# A nanobody against GroES, mutation by mutation

A glutamate sits on one of the strands of the co-chaperonin GroES, an acidic side chain just along from a pair of greasy valines. That patch is the site for the nanobody (VHH) discussed here. Structures and outcomes alike come from computation, and nothing has been measured at the bench.

Target sequence: MNIKPLADRVLILPAPAEEKTIGGIIIPDTAKEKPLKGEVVAVGHGTKDEEMVLKVGDTVLYGKYAGTELEVEGTKYLIMRQSDVLAILG

Starting nanobody: QVQLQESGGGLVQAGGSLRLSCAVSGITVSEAAMYWYRQAPGKQRELVAIILKFGHIIYADSAKGRFTISRDNTKNTVYLQMDNLKPEDTAVYYCNAYRGFSEYWGQGTQVTVSS

Numbering runs sequentially along each chain, with no antibody scheme. The glutamate is target E39, and the backbones of binder K53 and F54, in CDR2, hydrogen-bond to it. The F54 ring lies against target A15, P16 and K37 through E39. Binder L52 covers target E39, V41 and V56, while binder H56 touches target V41 and hydrogen-bonds to Y77.

In CDR1, binder Y35 hydrogen-bonds to the backbone of target V56. In CDR3, Y98 rests on target G57 and D58, hydrogen-bonding to the latter, and F101 leans on target I88 and G90. Each step modifies the best design so far and is compared with it.

## Step 1: G100->Q

Following G100->Q, the nanobody is predicted to bind about as strongly as before. This CDR3 glycine only grazes target G90. Glutamine makes fuller contact there but finds no hydrogen-bond partner, and glycine stays.

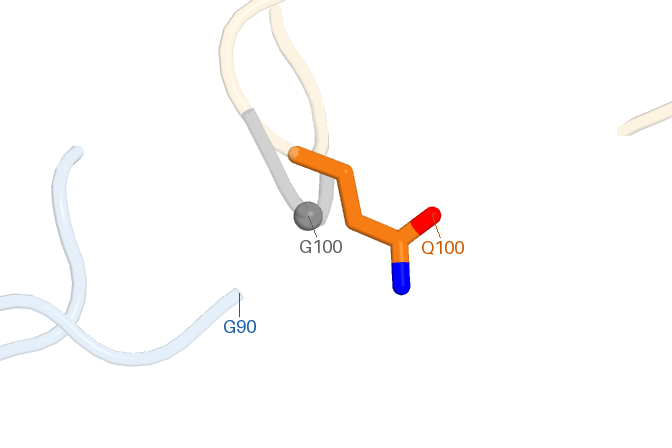
G100->Q near target G90, with the old side chain in gray, the new one in orange and target residues in blue. The close-ups each come from a single predicted structure, whose polar contacts are dashed; the text follows the consensus of the predictions, so the two can differ.

## Step 2: L52->Y

In the event of L52->Y, affinity is expected to decrease. Leucine fits against target E39, V41 and V56, whereas the tyrosine version cannot be placed reliably. The ring may be too bulky for that space, so leucine is kept.

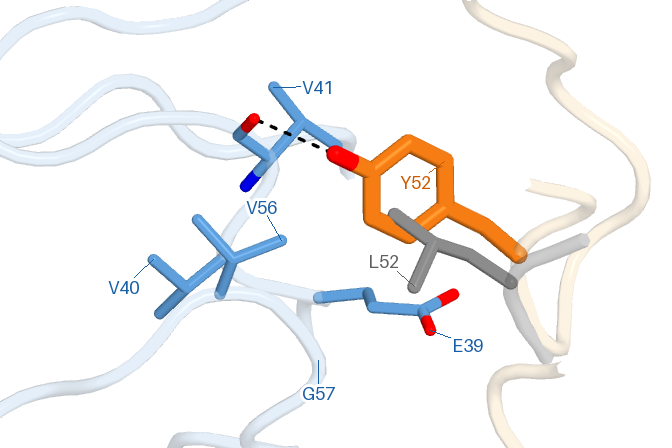
L52->Y beside target E39, V41 and V56.

## Step 3: I50->Y/G100->N

The short version for I50->Y/G100->N: worse predicted binding. Binder I50, in CDR2, skims target V56, and G100 skims target G90. The double mutant has no dependable docked structure, and the two effects cannot be separated. Neither is kept.

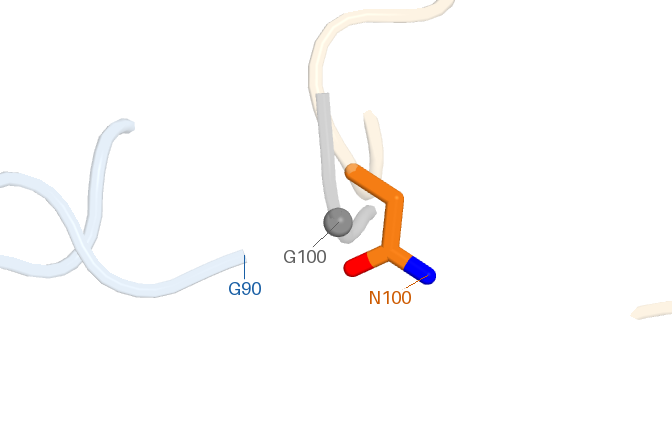
G100->N near target G90.

## Step 4: Y98->F/G100->A

With Y98->F/G100->A introduced, predicted affinity falls, and the pair is dropped. Phenylalanine lacks the hydroxyl that presumably bonds to target D58. That is a plausible cost, but the binding mode becomes uncertain and the alanine could also contribute.

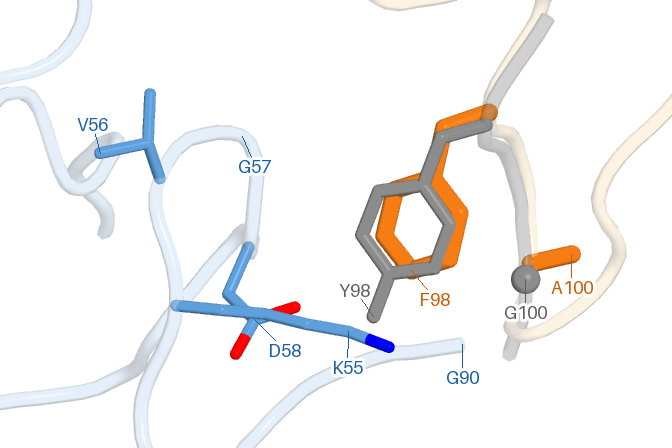
Y98->F/G100->A around target G57, D58 and G90.

## Step 5: Y98->G

The Y98->G mutant shows diminished binding in the model, with no convincing placement. Glycine offers neither a ring to cover target G57 and D58 nor a side chain to bond with D58, and it may loosen CDR3 too. Tyrosine stays.

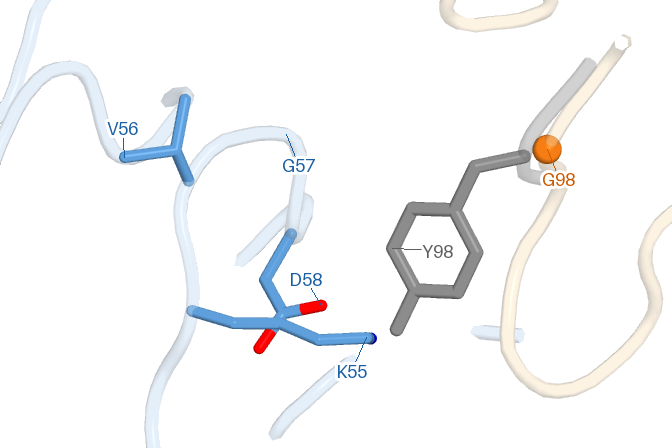
Y98->G beside target K55 through D58.

## Step 6: G100->R

Owing to G100->R, the complex is expected to be neither stronger nor weaker. Like glutamine, arginine reaches target G90, but its charge finds no salt bridge. Length alone seems to buy little, and the starting design stands.

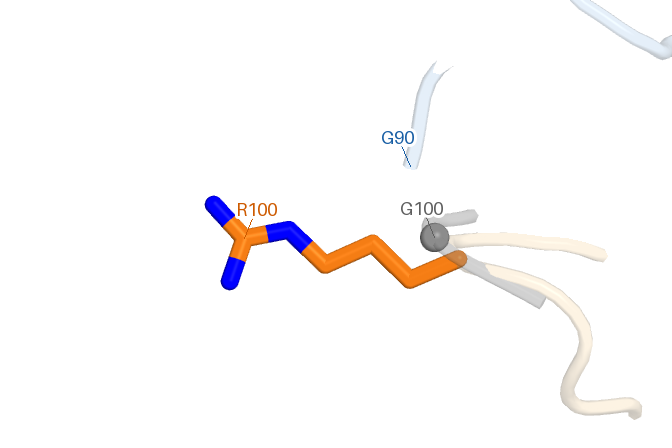
G100->R near target G90.

## Step 7: F101->I

Following F101->I, the nanobody is predicted to bind more weakly. The CDR3 ring lies against target I88 and G90, and without it the model settles on no clear arrangement. Isoleucine is also hydrophobic, so shape or reach may matter. It is discarded.

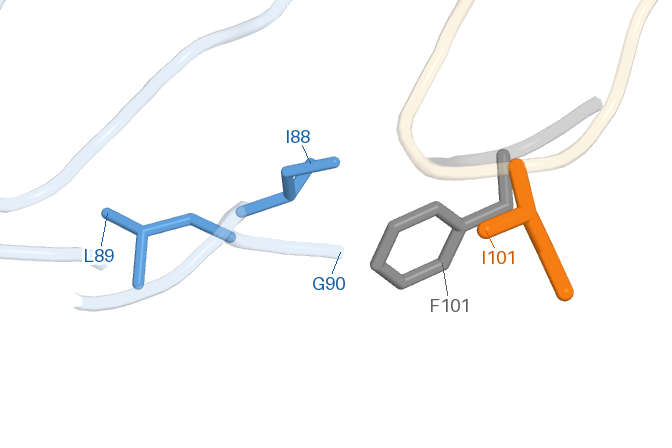
F101->I beside target I88, L89 and G90.

## Step 8: F54->K/F101->N

With F54->K/F101->N, affinity is expected to decrease. Both rings give way to polar side chains, one by target A15 and P16 and one by target I88. Lost nonpolar contact could explain the unreliable docking, though each mutation's share is unknown. Both rings stay.

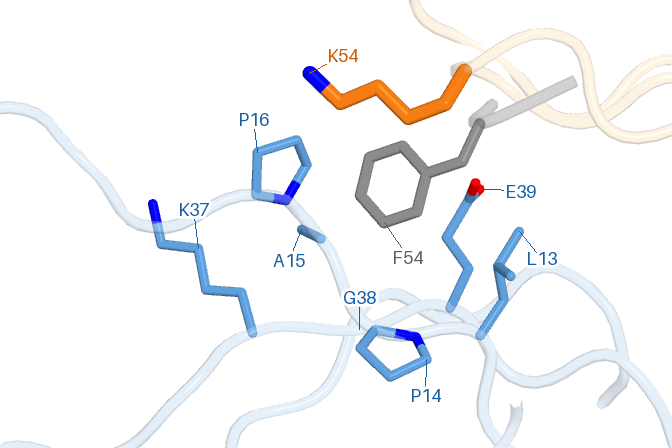
F54->K among target A15, P16, K37 and E39.

## Step 9: A33->L

The short version for A33->L: binding is predicted to be weaker. This CDR1 alanine sits just within reach of target E39 and G57. Leucine yields no trustworthy complex, perhaps because it crowds the gap, and is set aside.

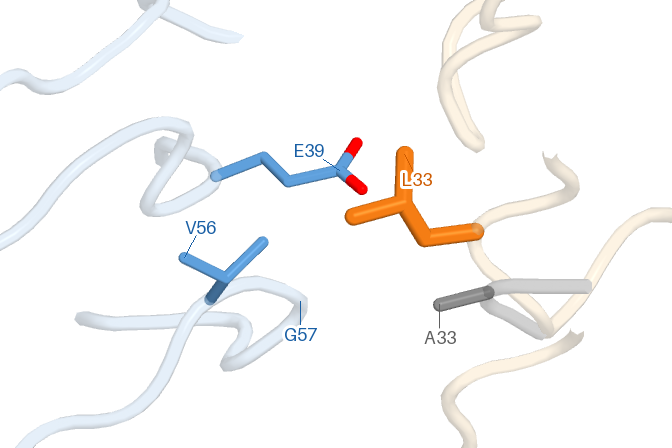
A33->L near target E39, V56 and G57.

## Step 10: F54->H

With F54->H introduced, computed affinity drops and the binding geometry is in doubt. Histidine is still a ring, but it is smaller and more polar, probably a poorer cover for target A15 and P16. Phenylalanine remains.

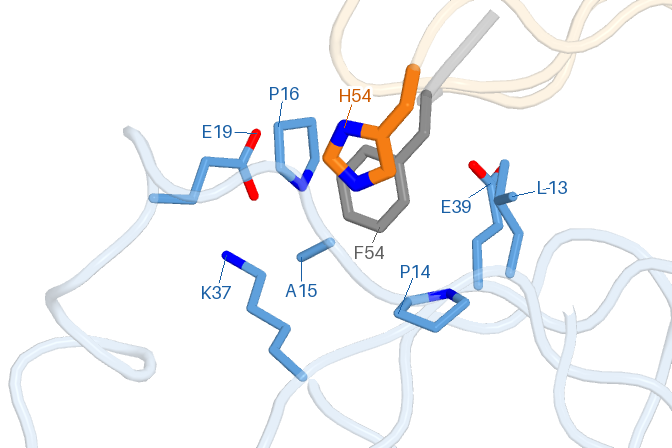
F54->H among target A15, P16, K37 and E39.

## Step 11: Y35->D/F54->S

For the Y35->D/F54->S mutant, predicted binding is diminished. Aspartate is probably too short for the bond Y35 makes to the target V56 backbone, and serine gives up the ring at 54. With no credible structure to separate those explanations, both mutations go.

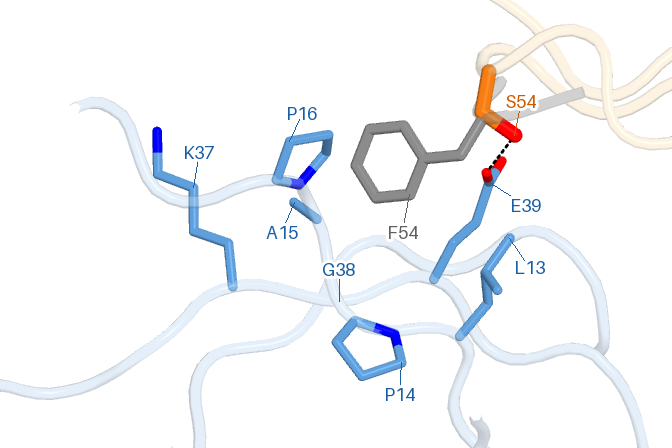
F54->S among target A15, P16, K37 and E39.

## Step 12: L52->A

Owing to L52->A, the complex is expected to weaken, and its arrangement is unclear. Alanine likely leaves a gap over target E39 and V41. Alongside step 2, this suggests the position wants a medium-sized side chain. Leucine stays.

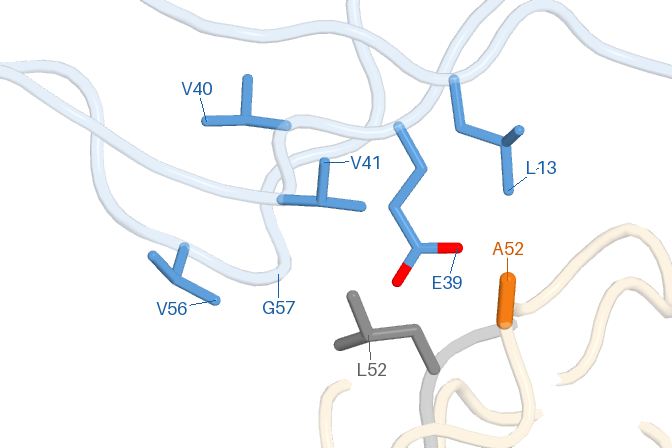
L52->A beside target E39, V41 and V56.

## Step 13: G100->T

Following G100->T, the nanobody is predicted to bind more strongly. Where glycine only brushes target G90, threonine hydrogen-bonds to target D58 and the L89 backbone and nestles against I88. Its short, branched shape and hydroxyl seem to suit a spot that glutamine and arginine do not exploit.

Elsewhere, binder F101 loses target I88, binder K53 gains a bond to the target G57 backbone, and binder F54 reaches target P14. This becomes the best design so far.

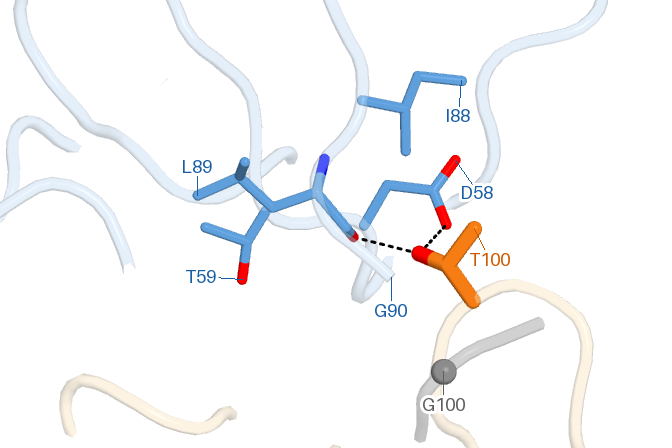
G100->T near target D58, I88 and L89, with the old binder laid onto the new pose.

## Step 14: I58->Y

In the event of I58->Y, affinity is expected to increase. This CDR2 isoleucine hardly meets target V41 and V56, while tyrosine reaches target N2, apparently widening the interface. Binder F54 also trades target P14 for L13. The mutation carries forward.

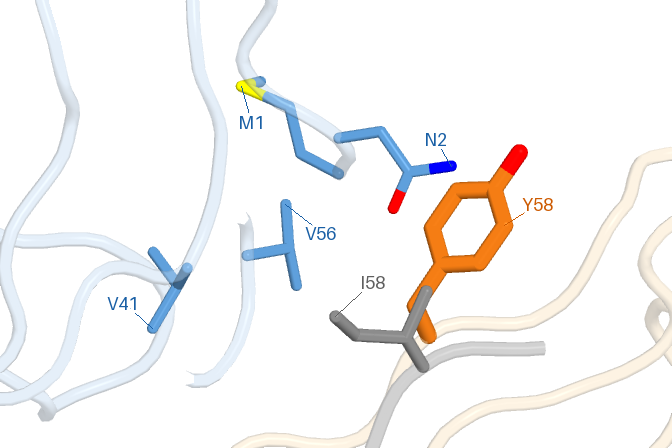
I58->Y among target M1, N2, V41 and V56.

## Step 15: F54->S

The short version for F54->S on its own: worse predicted binding. Serine keeps the backbone bond to target E39 and adds another hydrogen bond to it, but the ring's contacts with L13, A15, P16, K37 and G38 disappear. Binder K53 also loses a salt bridge to target E39, and binder Y58 leaves target N2. The added bond seems a poor trade for so much surface, so F54 stays.

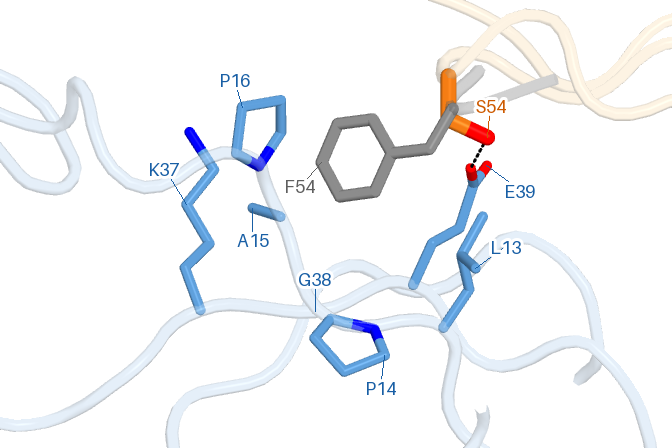
F54->S among target L13, A15, P16 and E39.

## Step 16: Y58->L

With Y58->L introduced, predicted affinity falls. Leucine touches target V41 instead of N2, and the salt bridge from binder K53 to target E39 goes, although binder F54 regains target P14. Both aliphatic residues tried here trail tyrosine, suggesting that its reach matters. Y58 is retained.

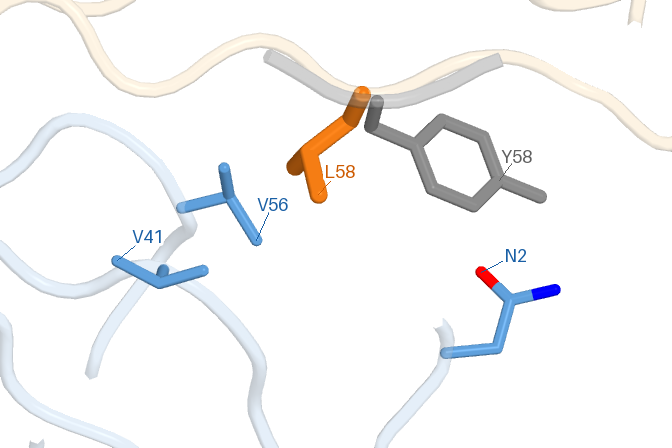
Y58->L among target N2, V41 and V56.

## Step 17: F54->Y/Y98->G

The F54->Y/Y98->G mutant has greatly diminished binding in the model and cannot be positioned reliably. Glycine removes the ring now covering target K55, G57 and D58, and its bond to D58. That mutation is already unfavorable alone in step 5, so this says little about tyrosine at 54. Neither is kept.

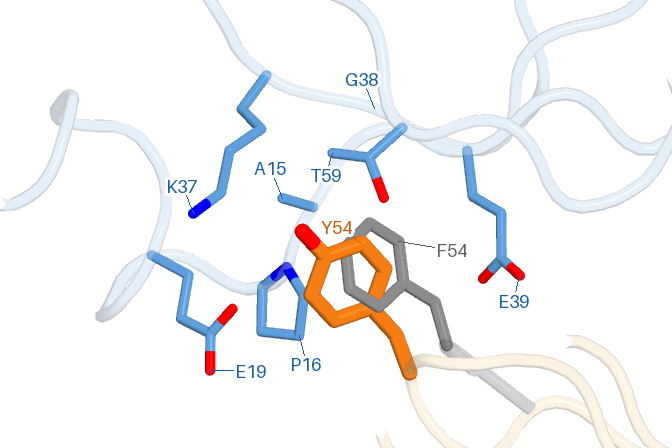
F54->Y among target A15, P16, E19 and E39.

## Step 18: L52->V/F54->W

Owing to L52->V/F54->W, the complex is expected to strengthen. Tryptophan keeps the backbone bond to target E39 and most of phenylalanine's contacts, giving up L13 but adding P14 and the helical E19. Valine still covers target E39 and V41 but releases V56, which binder Y35 and I50 now press against.

Binder Y59 gains a backbone bond to target N2, while binder K53 loses its bond to target G57. A broader ring beside a trimmer neighbor may simply fit better, but neither mutation is tested alone. Both carry forward.

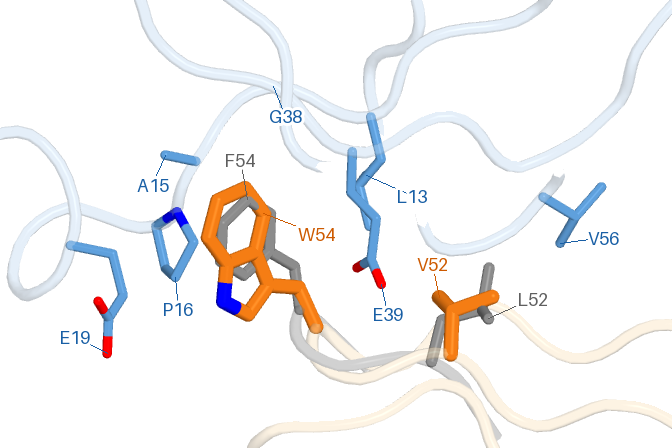
L52->V/F54->W among target A15, P16, E19, E39 and V56.

## Step 19: I50->Y

Following I50->Y, the nanobody is predicted to bind more strongly, and the mutation is kept. Tyrosine preserves isoleucine's contact with target V56 and adds a hydrogen bond to the target V41 backbone, the likely source of the gain. The same mutation is part of the unfavorable pair in step 3, where G100->N or the different neighbors may account for the result.

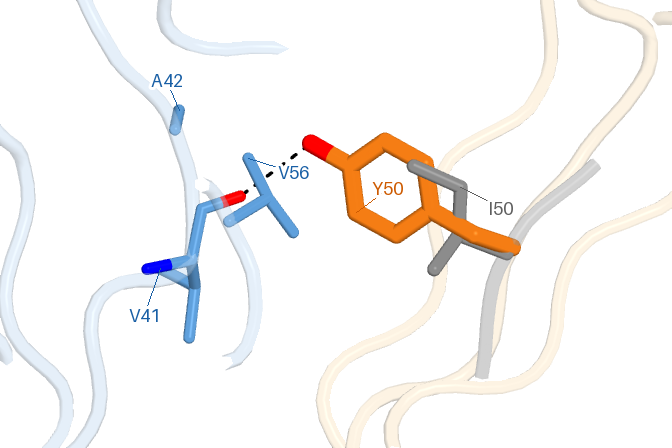
I50->Y beside target V41, A42 and V56.

## The final design

The overall best carries I50->Y/L52->V/F54->W/I58->Y/G100->T. It is predicted to bind far better than the start, with a confidently modelled interface.

Final nanobody: QVQLQESGGGLVQAGGSLRLSCAVSGITVSEAAMYWYRQAPGKQRELVAYIVKWGHIYYADSAKGRFTISRDNTKNTVYLQMDNLKPEDTAVYYCNAYRTFSEYWGQGTQVTVSS

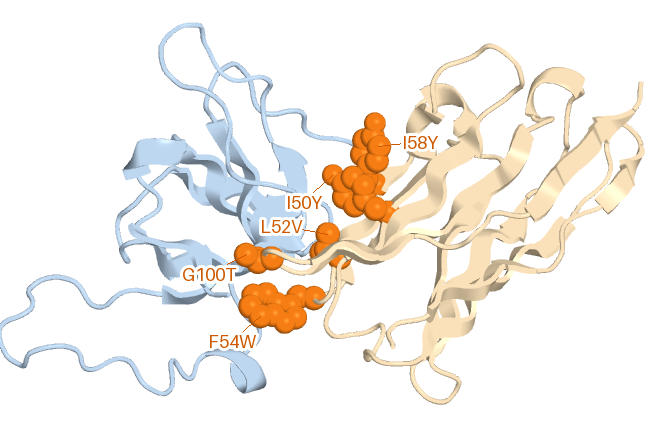
The whole final complex, with the target in pale blue, the binder in pale orange and side chains that differ from the start as orange spheres.

## What this site wants from a binder

The predictions favor a CDR2 whose backbone at 53 and 54 bonds to target E39, with a large, mostly nonpolar ring at 54 spread over target P14 through P16 and K37 through E39. Position 52 suits a medium aliphatic side chain, and the best combination seen is V52 with W54. Tyrosine is favored at 50 in that setting, bonding to the target V41 backbone, and at 58, reaching target N2. Binder Y35 and H56 keep their bonds to target V56 and Y77, though neither is tested alone.

In CDR3, the predictions favor Y98 and a short, hydroxyl-bearing T100, both bonding to target D58, with phenylalanine at 101 against target G90.

They disfavor small or polar replacements at 54, alanine or tyrosine at 52, leucine at 33 or 58, isoleucine at 101 and removal of the side chain at 98. Long polar side chains at 100 are tolerated but bring no predicted gain.